Scientist: The target is a ferredoxin from Hyphomicrobiales, and a histidine stands out among the acidic residues of its helical patch. We start with an antibody Fv, heavy chain HC and light chain LC, each numbered sequentially.

Target: MADGAFTVIDRAGASHLLPGIDGMSLMEILRAAEMPIKATCGGAAACGTCHVFVEPDYAARLPEPNEEEQDQLDHILCVEANSRLACQILWDKKKIDGLSVTLAPEE

Starting antibody: VH: QVQLLESGAELARPGASVKLSCKASGYTFTYHRMQWVRQRPGQGLEWIGAINPRNGKTRYSQKFKGKATLTADTSSSTASMQLSSLASEDSAVYYCARSRGGFDYWGQGTSVTVSS VL: DIQMTQSPSSLSASLGGKVTITCKANQDVKGFVAWYQHKPGKGPRLLIYYASRLHSGISSRFSGSGSGRDYSFSISNLEPEDAATYYCLQSGSSTRTFGGGTKLEIK

The predicted pose of the binder on its target:
């Protein structure tokens, strides 16, 4: 995989290895792979339906959520330290190749 | 269990400043924004503003810009609001509240009375 | 700041009855409306969030619905302890706005 890869743990606990794709967000990659996320706002950070948990070691490598992302996280009950909106995570092989994310429960 | 414990009642003169505090316990302080709300006697609830304790960034209702200043101290899990240039219309009960879904936990309220 | 128009400002109802309160926003708030109960001398209590979701520990006698700009809140099978002032809150923008409140009296 030329641009790297990442692991998705779905809501049933199954692991899926997906390619990293330059120029795409994790939400776009997850939807292209037909993973079960709604992404109702289409990546505009206007909803929380693309909520994932990022493996803590990799979460520390990402920029902190901006205030628009935090607005949506504020509406979510199951938020944890490593909660992110997948639409706000752009693929960057150098930073996050090999990361693992877990799909958060639907709310 | 989640608790938001607010500071005690304040009596102030016009033109003075007061600082109200809200100490959080029972949850991780930096995971959730803290909101501030007031109620003047005989009036409804008014949203004042919010602070993200993780990064210190704030938002204010247009009405309270220049009146309220929000801060947070992560080492003591305490959010604070300073009210400046107090006037009689600032006499109210002031609440802090945590954001999780909605404003799911509230402090007991702090009474501020501004009198000459 | 978004305006929230709450109606009615007061109402009176009988034990065992049902009441409905409405809030209208002047902009689409995308379902991010919550409903609060407030009694004198106490902090407000969250009842409903995200238009229709019942907060943990709240009786199913409370319900909410709505989308876009128009939201409704109902209490069925009224009990004496339901006498209170009720507020909607929008959180669909960078700021928050309470409705003007509805004082409910139980006959």
């Amino acid at each position: 995989m030329a641009d790297g890869a990442f692991t998705v743990i779905d809501r049933a606990g199954a692991s899926h290895l997906l390619p990293g794709i330059d120029g795409m967000s994790l939400m776009e990659i997850l939807r292209a792979a037909e993973m079960p996320i709604k992404a109702t706002c289409g990546g505009a950070a206007a909803c929380g339906t693309c909520h994932v948990f990022v493996e803590p070691d990799y979460a520390a490598r990402l920029p902190e959520p901006n205030e628009e992302e935090q607005d949506q996280l504020d509406h979510i009950l199951c938020v944890e330290a490593n909660s992110r909106l997948a639409c706000q995570i752009l693929w960057d092989k150098k930073k996050i190749d090999g990361l693992s994310v877990t799909l958060a429960p639907e709310e | 269990q989640v608790q938001l414990l607010e500071s005690g009642a304040e009596l102030a003169r016009p033109g003075a400043s007061v600082k109200l505090s809200c100490k959080a316990s029972g949850y991780t302080f930096t995971y959730h924004r803290m909101q501030w709300v007031r109620q003047r006697p005989g009036q409804g609830l008014e949203w004042i503003g919010a602070i993200n304790p993780r990064n210190g960034k704030t938002r204010y209702s247009q009405k309270f810009k220049g009146k309220a200043t929000l801060t947070a101290d992560t080492s003591s899990s305490t959010a604070s609001m300073q009210l400046s240039s107090l006037a009689s219309e600032d006499s109210a009960v002031y609440y802090c509240a945590r954001s999780r879904g909605g404003f799911d936990y509230w402090g007991q309220g702090t009474s501020v009375t501004v009198s000459s | 700041d978004i305006q929230m128009t709450q109606s009615p400002s007061s109402l009176s109802a009988s034990l065992g009855g049902k009441v409905t309160i409405t809030c209208k926003a002047n902009q689409d708030v995308k379902g991010f409306v919550a409903w609060y109960q407030h009694k004198p001398g106490k902090g407000p209590r969250l009842l409903i969030y995200y238009a229709s979701r019942l907060h943990s520990g709240i009786s199913s006698r409370f319900s909410g619905s709505g989308s876009g700009r128009d939201y409704s809140f109902s209490i069925s099978n009224l009990e004496p302890e339901d006498a209170a002032t009720y507020y909607c809150l929008q959180s669909g923008s960078s700021t928050r706005t309470f409705g003007g409140g509805t004082k409910l009296e139980i006959k």

Colleague: That is the target's His75, near Glu67, Asp71 and Asp74. Every structure here is modelled, so each effect on binding is a prediction rather than a measurement. Residues without an HC or LC label belong to the target.

Scientist: Is the HC Arg59→Lys variant worse at binding than the starting design?

Colleague: No, it is predicted to be better, and becomes the reference. In CDR-H2, lysine keeps the salt bridge to Asp71 but gives up arginine's hydrogen bond to the Glu67 backbone. LC Arg96 now pairs with Asp71 too, perhaps because the slimmer lysine leaves room.

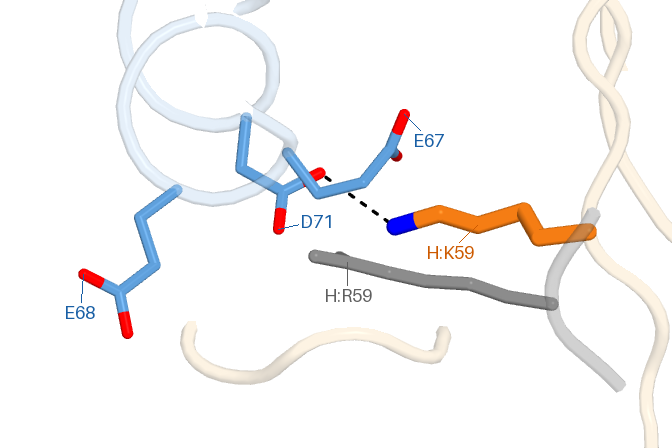
HC Arg59→Lys near Glu67, Glu68 and Asp71, with old side chains gray, new ones orange and target residues blue. Dashes in these pictures mark polar contacts in a single prediction; the description keeps to bonds found in a majority of the models.

Scientist: Would HC Thr28→Ser/Lys57→Asn/Arg100→Ala disrupt binding?

Colleague: Yes, predicted binding weakens, so the reference stands. HC Asn57 gains a hydrogen bond to Glu67, while position 28 stays out of contact. In CDR-H3, alanine loses arginine's packing and backbone hydrogen bond with Leu77, and LC Arg96 releases Asp71. No mutation can be blamed individually.

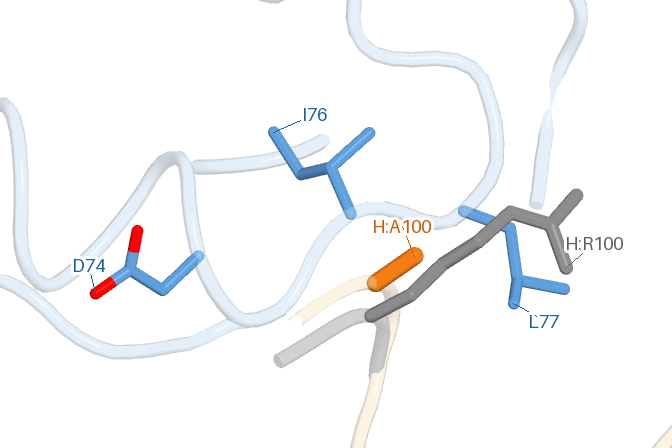
HC Arg100→Ala beside Asp74, Ile76 and Leu77.

Scientist: Would LC Ser91→Ala help or hurt the interaction?

Colleague: Hurt, badly, in the prediction. This CDR-L3 serine hydrogen-bonds to His75 through both backbone and side chain, and with alanine no reliable complex emerges. Only a hydroxyl is removed, so that group probably helps anchor the histidine.

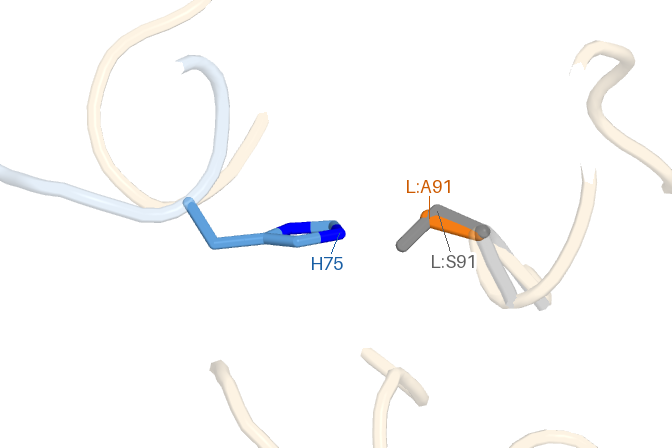
LC Ser91→Ala beside His75.

Scientist: Is HC Arg33→Tyr/Arg100→Tyr/Gly101→Arg worse than the reference?

Colleague: Yes, it is predicted to be far worse, with no dependable binding mode. HC Arg33 had paired with Glu67, Asp71 and Asp74, HC Arg100 held Leu77, and HC Gly101 bonded backbone to backbone with Asp74. Lost charge pairing and added bulk are both plausible causes.

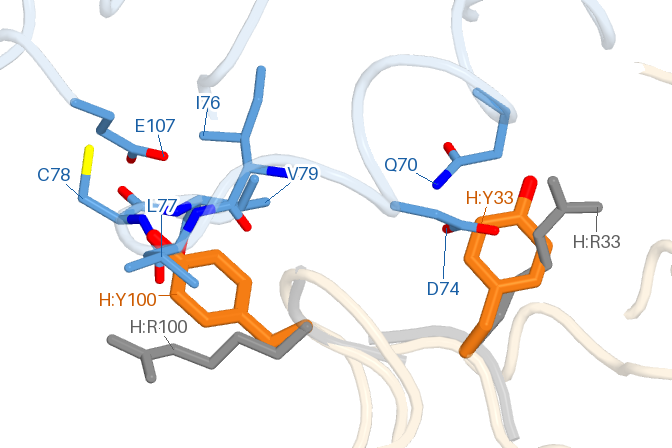
HC Arg33→Tyr/Arg100→Tyr laid onto the earlier pose, near Gln70, Asp74, Leu77 and Val79.

Scientist: Would HC Asn52→Leu/Arg100→Ala/Asp104→Gly disrupt binding?

Colleague: No, it enhances predicted binding, and this is the new reference. Leucine in CDR-H2 rests against Gln70, which asparagine only grazed. HC Ala100 makes just faint contact, and position 104 makes no steady contact either way, though removing a negative charge may suit an acidic target.

Elsewhere, HC Thr28, His32 and Arg54 gain packing with Ala81, Val79 and Glu64 respectively. HC Tyr31 leaves Glu80, HC Arg33 leaves Gln70 and LC Arg96 releases Asp71. The credit belongs to the combination, but HC Arg100 is evidently dispensable here.

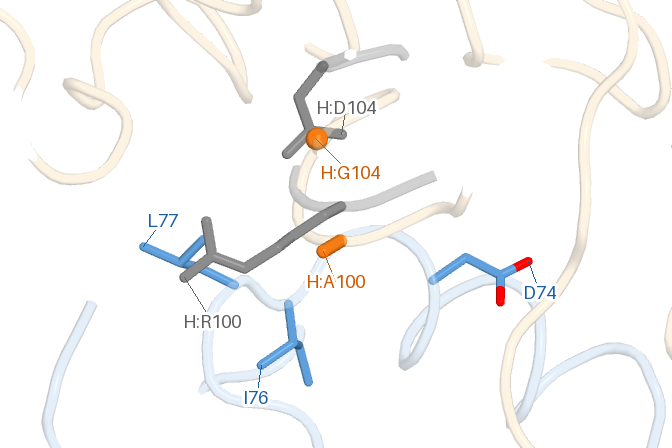
HC Arg100→Ala/Asp104→Gly with Asp74, Ile76 and Leu77.

Scientist: Does LC Tyr49→Arg help or hurt?

Colleague: It is expected to hurt. This framework tyrosine lies against Leu77 and hydrogen-bonds to Glu107. Arginine keeps the packing and forms a salt bridge to Glu107, while HC Thr28 loses Ala81. Perhaps the rigid ring covers leucine better than a flexible, charged chain can.

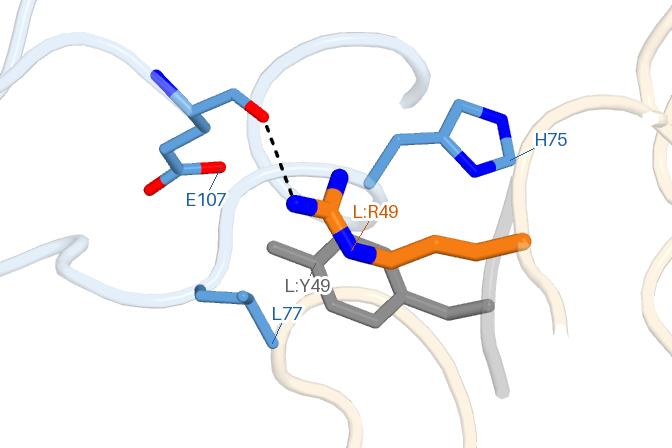
LC Tyr49→Arg near His75, Leu77 and Glu107.

Scientist: Is HC Lys59→Trp/Ser99→Tyr with LC Tyr49→Phe a worse binder than the reference?

Colleague: Yes, much worse by prediction, and its placement is uncertain. Tryptophan cannot replace lysine's salt bridges to Glu67 and Asp71, tyrosine may crowd the spot where serine meets Asp74, and phenylalanine lacks the hydroxyl that bonded to Glu107. Their effects cannot be separated.

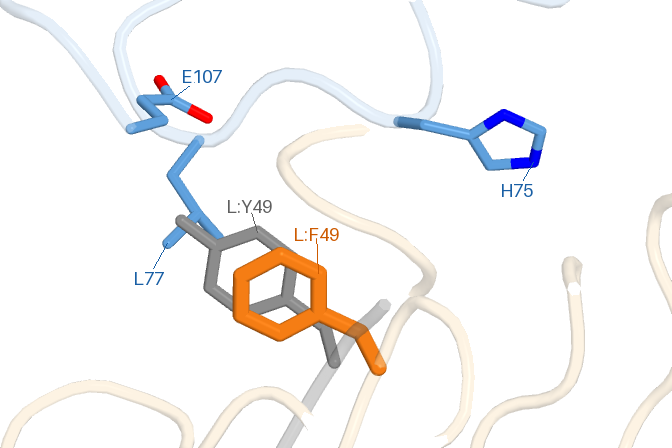
LC Tyr49→Phe near His75, Leu77 and Glu107.

Scientist: Would HC Leu52→Met/Arg54→Ser/Gly101→Lys disrupt binding?

Colleague: Yes, modelled binding is severely disrupted, with no trustworthy pose. In the reference, HC Arg54 pairs with Glu64 and hydrogen-bonds to Gln70 and the Pro65 backbone, a span serine could hardly cover. HC Gly101 bonds to the Asp74 and Ile76 backbones, where a side chain may not fit. Methionine's effect at Gln70 is unknown.

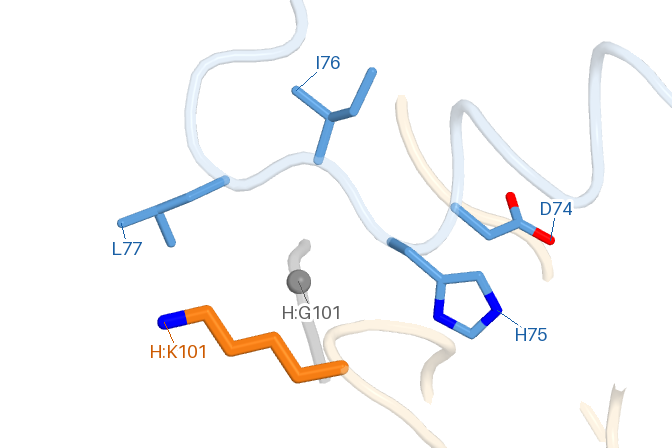
HC Gly101→Lys beside Asp74, His75, Ile76 and Leu77.

Scientist: Would HC Leu52→Gly/Ser99→Asn with LC Arg53→Lys help or hurt?

Colleague: The prediction is that it hurts a great deal. HC Asn99 still touches Asp74 and LC Lys53 keeps arginine's contacts with Glu107, but glycine abandons Gln70. HC Arg54 also loses its hydrogen bonds, so leucine may help position it. New packing by HC Arg33 on Gln70 and LC Phe32 on Ala46 does not compensate.

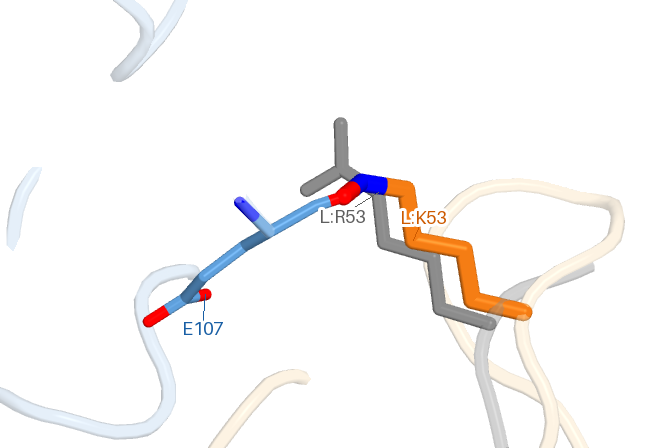
LC Arg53→Lys beside Glu107.

Scientist: Is HC Leu52→Gly/Arg54→Val with LC Tyr49→Val worse than the reference?

Colleague: Yes, it is computed to be far worse, without a credible docking position. The shorter side chains probably give up both flanks of the site: Glu64, Pro65 and Gln70 on one, Leu77 and Glu107 on the other.

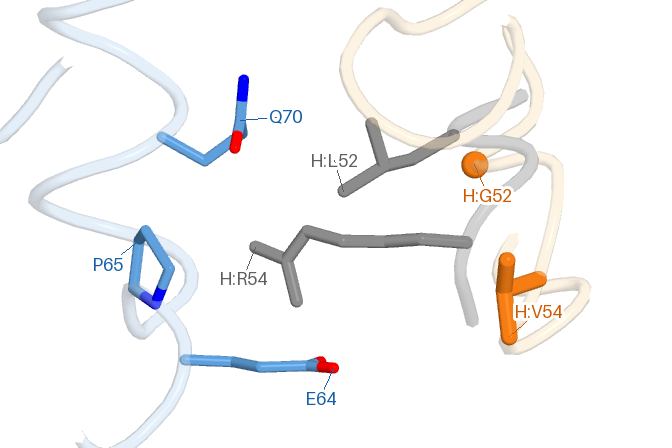
HC Leu52→Gly/Arg54→Val laid onto the earlier pose, near Glu64, Pro65 and Gln70.

Scientist: Would HC Ser99→Ile disrupt binding?

Colleague: Yes, predicted binding falls sharply. Serine sat against Asp74, whereas isoleucine finds no lasting contact and the pose shifts. HC Ala100 takes up Asp74, but HC Lys59 loses Asp71, HC Arg54 loses Pro65 and HC Thr28 loses Ala81. A branched, nonpolar group seems a poor fit here.

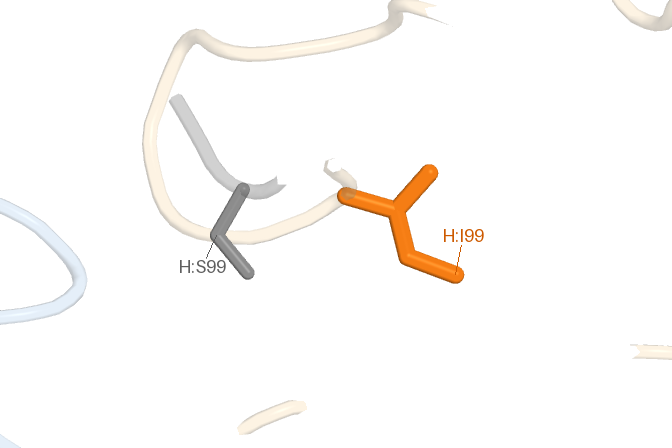
HC Ser99→Ile, with the old binder laid onto the new pose and no target residue close enough to draw.

Scientist: Would HC Arg54→His with LC Phe32→Ser/Tyr49→Lys help or hurt?

Colleague: Hurt, heavily, according to the model, which cannot settle on a complex. Histidine is shorter than arginine and mostly neutral, making it an unlikely partner for Glu64. The LC mutations remove the rings that lay against His75 and Leu77. Any of these could matter.

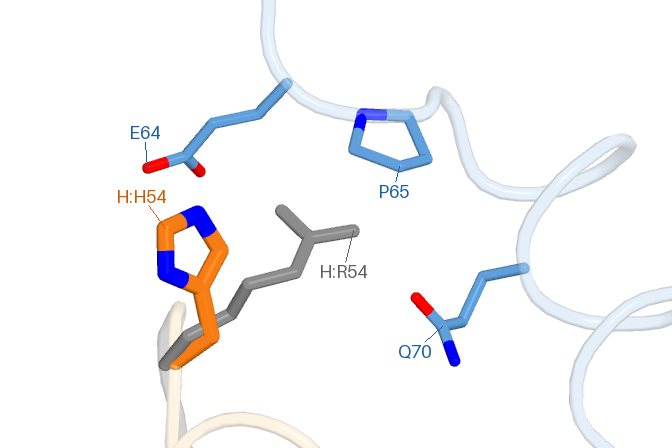
HC Arg54→His laid onto the earlier pose, near Glu64, Pro65 and Gln70.

Scientist: Is LC Arg53→Tyr worse than the reference?

Colleague: Yes, predicted binding is far weaker. In CDR-L2, tyrosine still touches Glu107 but loses the hydrogen bond to its backbone, while LC His55 gains Leu77. Those modest changes hardly explain such a drop, so losing positive charge near the glutamate may contribute.

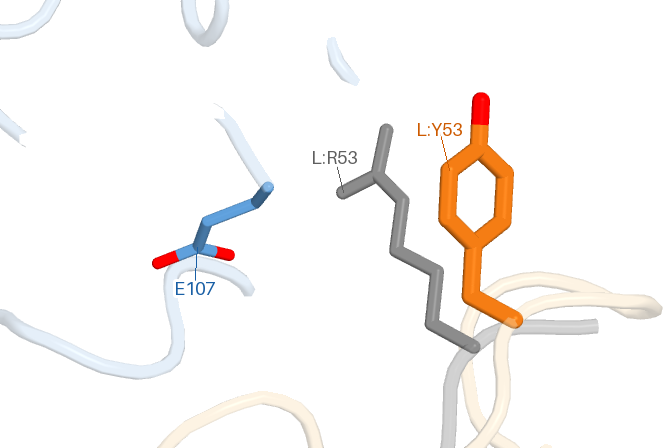
LC Arg53→Tyr beside Glu107.

Scientist: Would HC Arg33→Gly/Leu52→Met/Ala100→Pro disrupt binding?

Colleague: Yes, severe disruption is predicted, and no convincing pose remains. Glycine removes the CDR-H1 charge that paired with Glu67, Asp71 and Asp74. Proline could distort CDR-H3, and methionine changes the side chain facing Gln70. The arginine is a likely suspect, though it is not isolated here.

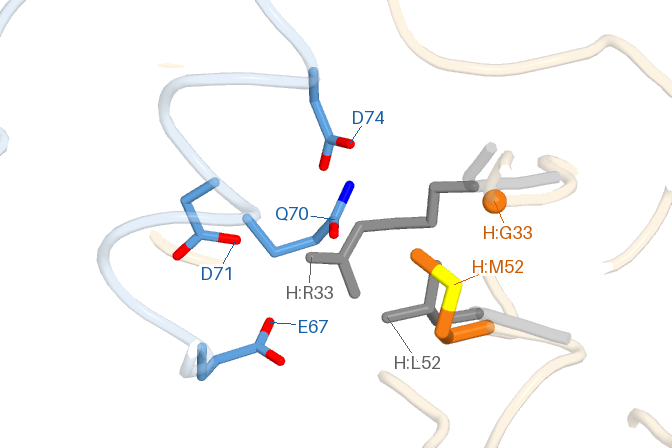
HC Arg33→Gly/Leu52→Met laid onto the earlier pose, near Glu67, Gln70, Asp71 and Asp74.

Scientist: Does HC Arg54→Tyr help or hurt?

Colleague: It hurts substantially in the model. Tyrosine preserves the packing with Glu64 and the bond to the Pro65 backbone, but loses the Glu64 salt bridge and the Gln70 hydrogen bond. LC Tyr49 also loses its bond to Glu107. Length alone seems insufficient without arginine's charged tip.

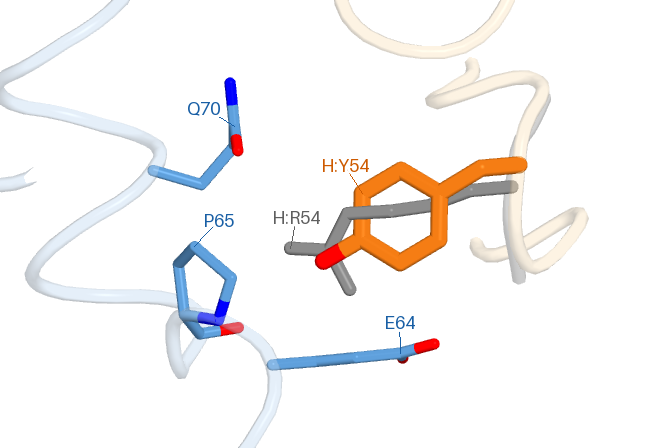
HC Arg54→Tyr near Glu64, Pro65 and Gln70.

Scientist: Is HC Arg33→Lys worse than the reference?

Colleague: Yes, it is expected to be far worse despite keeping the charge. Lysine pairs with Asp71 and Asp74 but misses Glu67. HC Lys59 loses Asp71, and the hydrogen bonds from HC Arg54 to Pro65 and LC Tyr49 to Glu107 disappear. Arginine's broad guanidinium group probably spans these carboxylates better than a single amine.

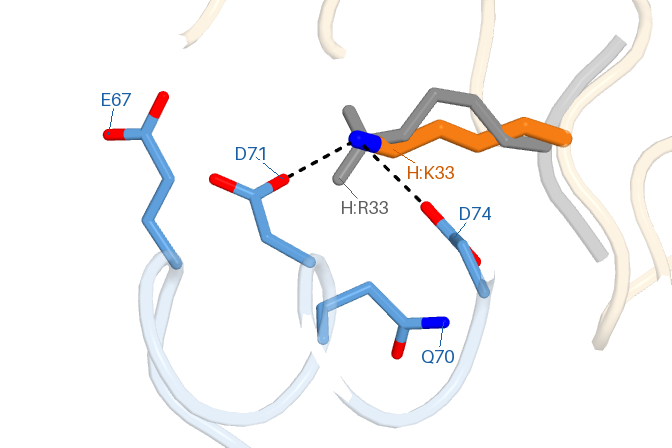
HC Arg33→Lys near Glu67, Gln70, Asp71 and Asp74.

Scientist: Would HC Thr28→Ser/Lys57→Asn with LC Phe32→Arg disrupt binding?

Colleague: No, predicted binding improves, and it becomes the reference. In CDR-L1, arginine retains phenylalanine's packing with His75 and adds a salt bridge to Asp71 and a hydrogen bond to Gln72. LC Tyr50 gains His75 and the Ala46 backbone, and LC Arg96 regains Asp71. Meanwhile, HC Arg33 releases Asp71 and LC Ser91 keeps only its side-chain hydrogen bond to His75.

HC Ser28 merely brushes Ala81 and HC Asn57 has no steady contact, so the arginine is the likeliest source of the gain, although it is never tried alone.

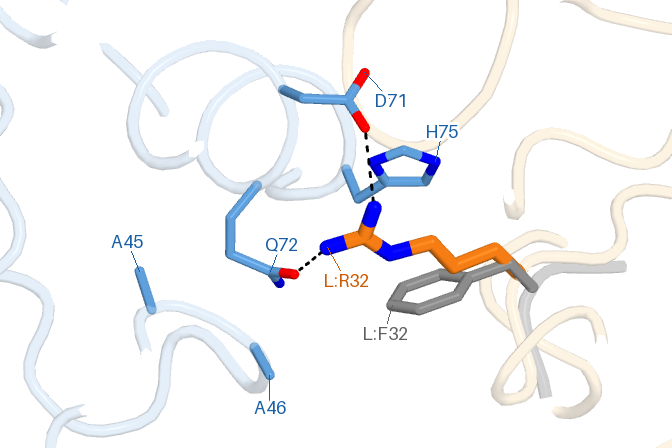
LC Phe32→Arg near Ala46, Asp71, Gln72 and His75.

Scientist: Which design is best overall?

Colleague: That last variant, predicted to bind far better than the start, with a confidently modelled interface. It carries HC Thr28→Ser/Asn52→Leu/Lys57→Asn/Arg59→Lys/Arg100→Ala/Asp104→Gly and LC Phe32→Arg. It includes every mutation of the unfavorable second variant, which shows how much context matters.

Final antibody: VH: QVQLLESGAELARPGASVKLSCKASGYSFTYHRMQWVRQRPGQGLEWIGAILPRNGNTKYSQKFKGKATLTADTSSSTASMQLSSLASEDSAVYYCARSAGGFGYWGQGTSVTVSS VL: DIQMTQSPSSLSASLGGKVTITCKANQDVKGRVAWYQHKPGKGPRLLIYYASRLHSGISSRFSGSGSGRDYSFSISNLEPEDAATYYCLQSGSSTRTFGGGTKLEIK

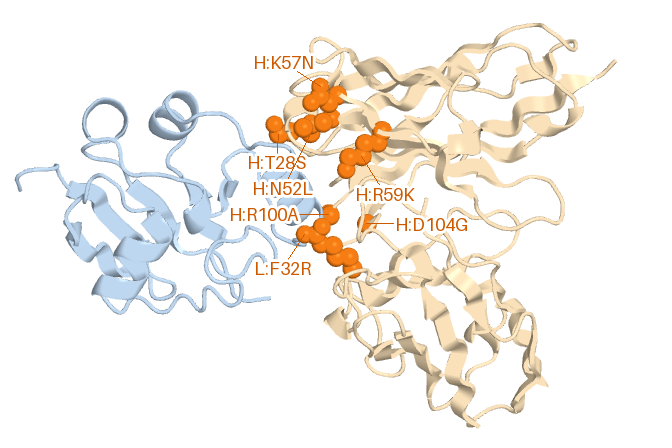
The whole final complex, with the target pale blue, the binder pale orange and side chains that differ from the start as orange spheres.

Scientist: So what does this target want from a binder?

Colleague: The predictions favor well-placed positive charges along its acidic face: HC Arg33 for Glu67 and Asp74, HC Arg54 for Glu64, HC Lys59 for Glu67 and Asp71, and LC Arg32 and Arg96 for Asp71, with LC Arg53 beside Glu107. They favor the LC Ser91 hydroxyl and LC Tyr50 at His75, LC Tyr49 over Leu77, and HC Leu52 against Gln70. CDR-H3 fares best with small residues near Asp74: HC Ser99, Ala100 and Gly101.

They argue against bulk at HC 99 and, less certainly, HC 101, against dropping the LC Ser91 hydroxyl, and against replacing HC Arg33, HC Arg54 or LC Arg53. Charge alone is not enough: lysine is favored over arginine at HC 59 but disfavored at HC 33, and a new salt bridge at LC 49 does not make up for losing the tyrosine.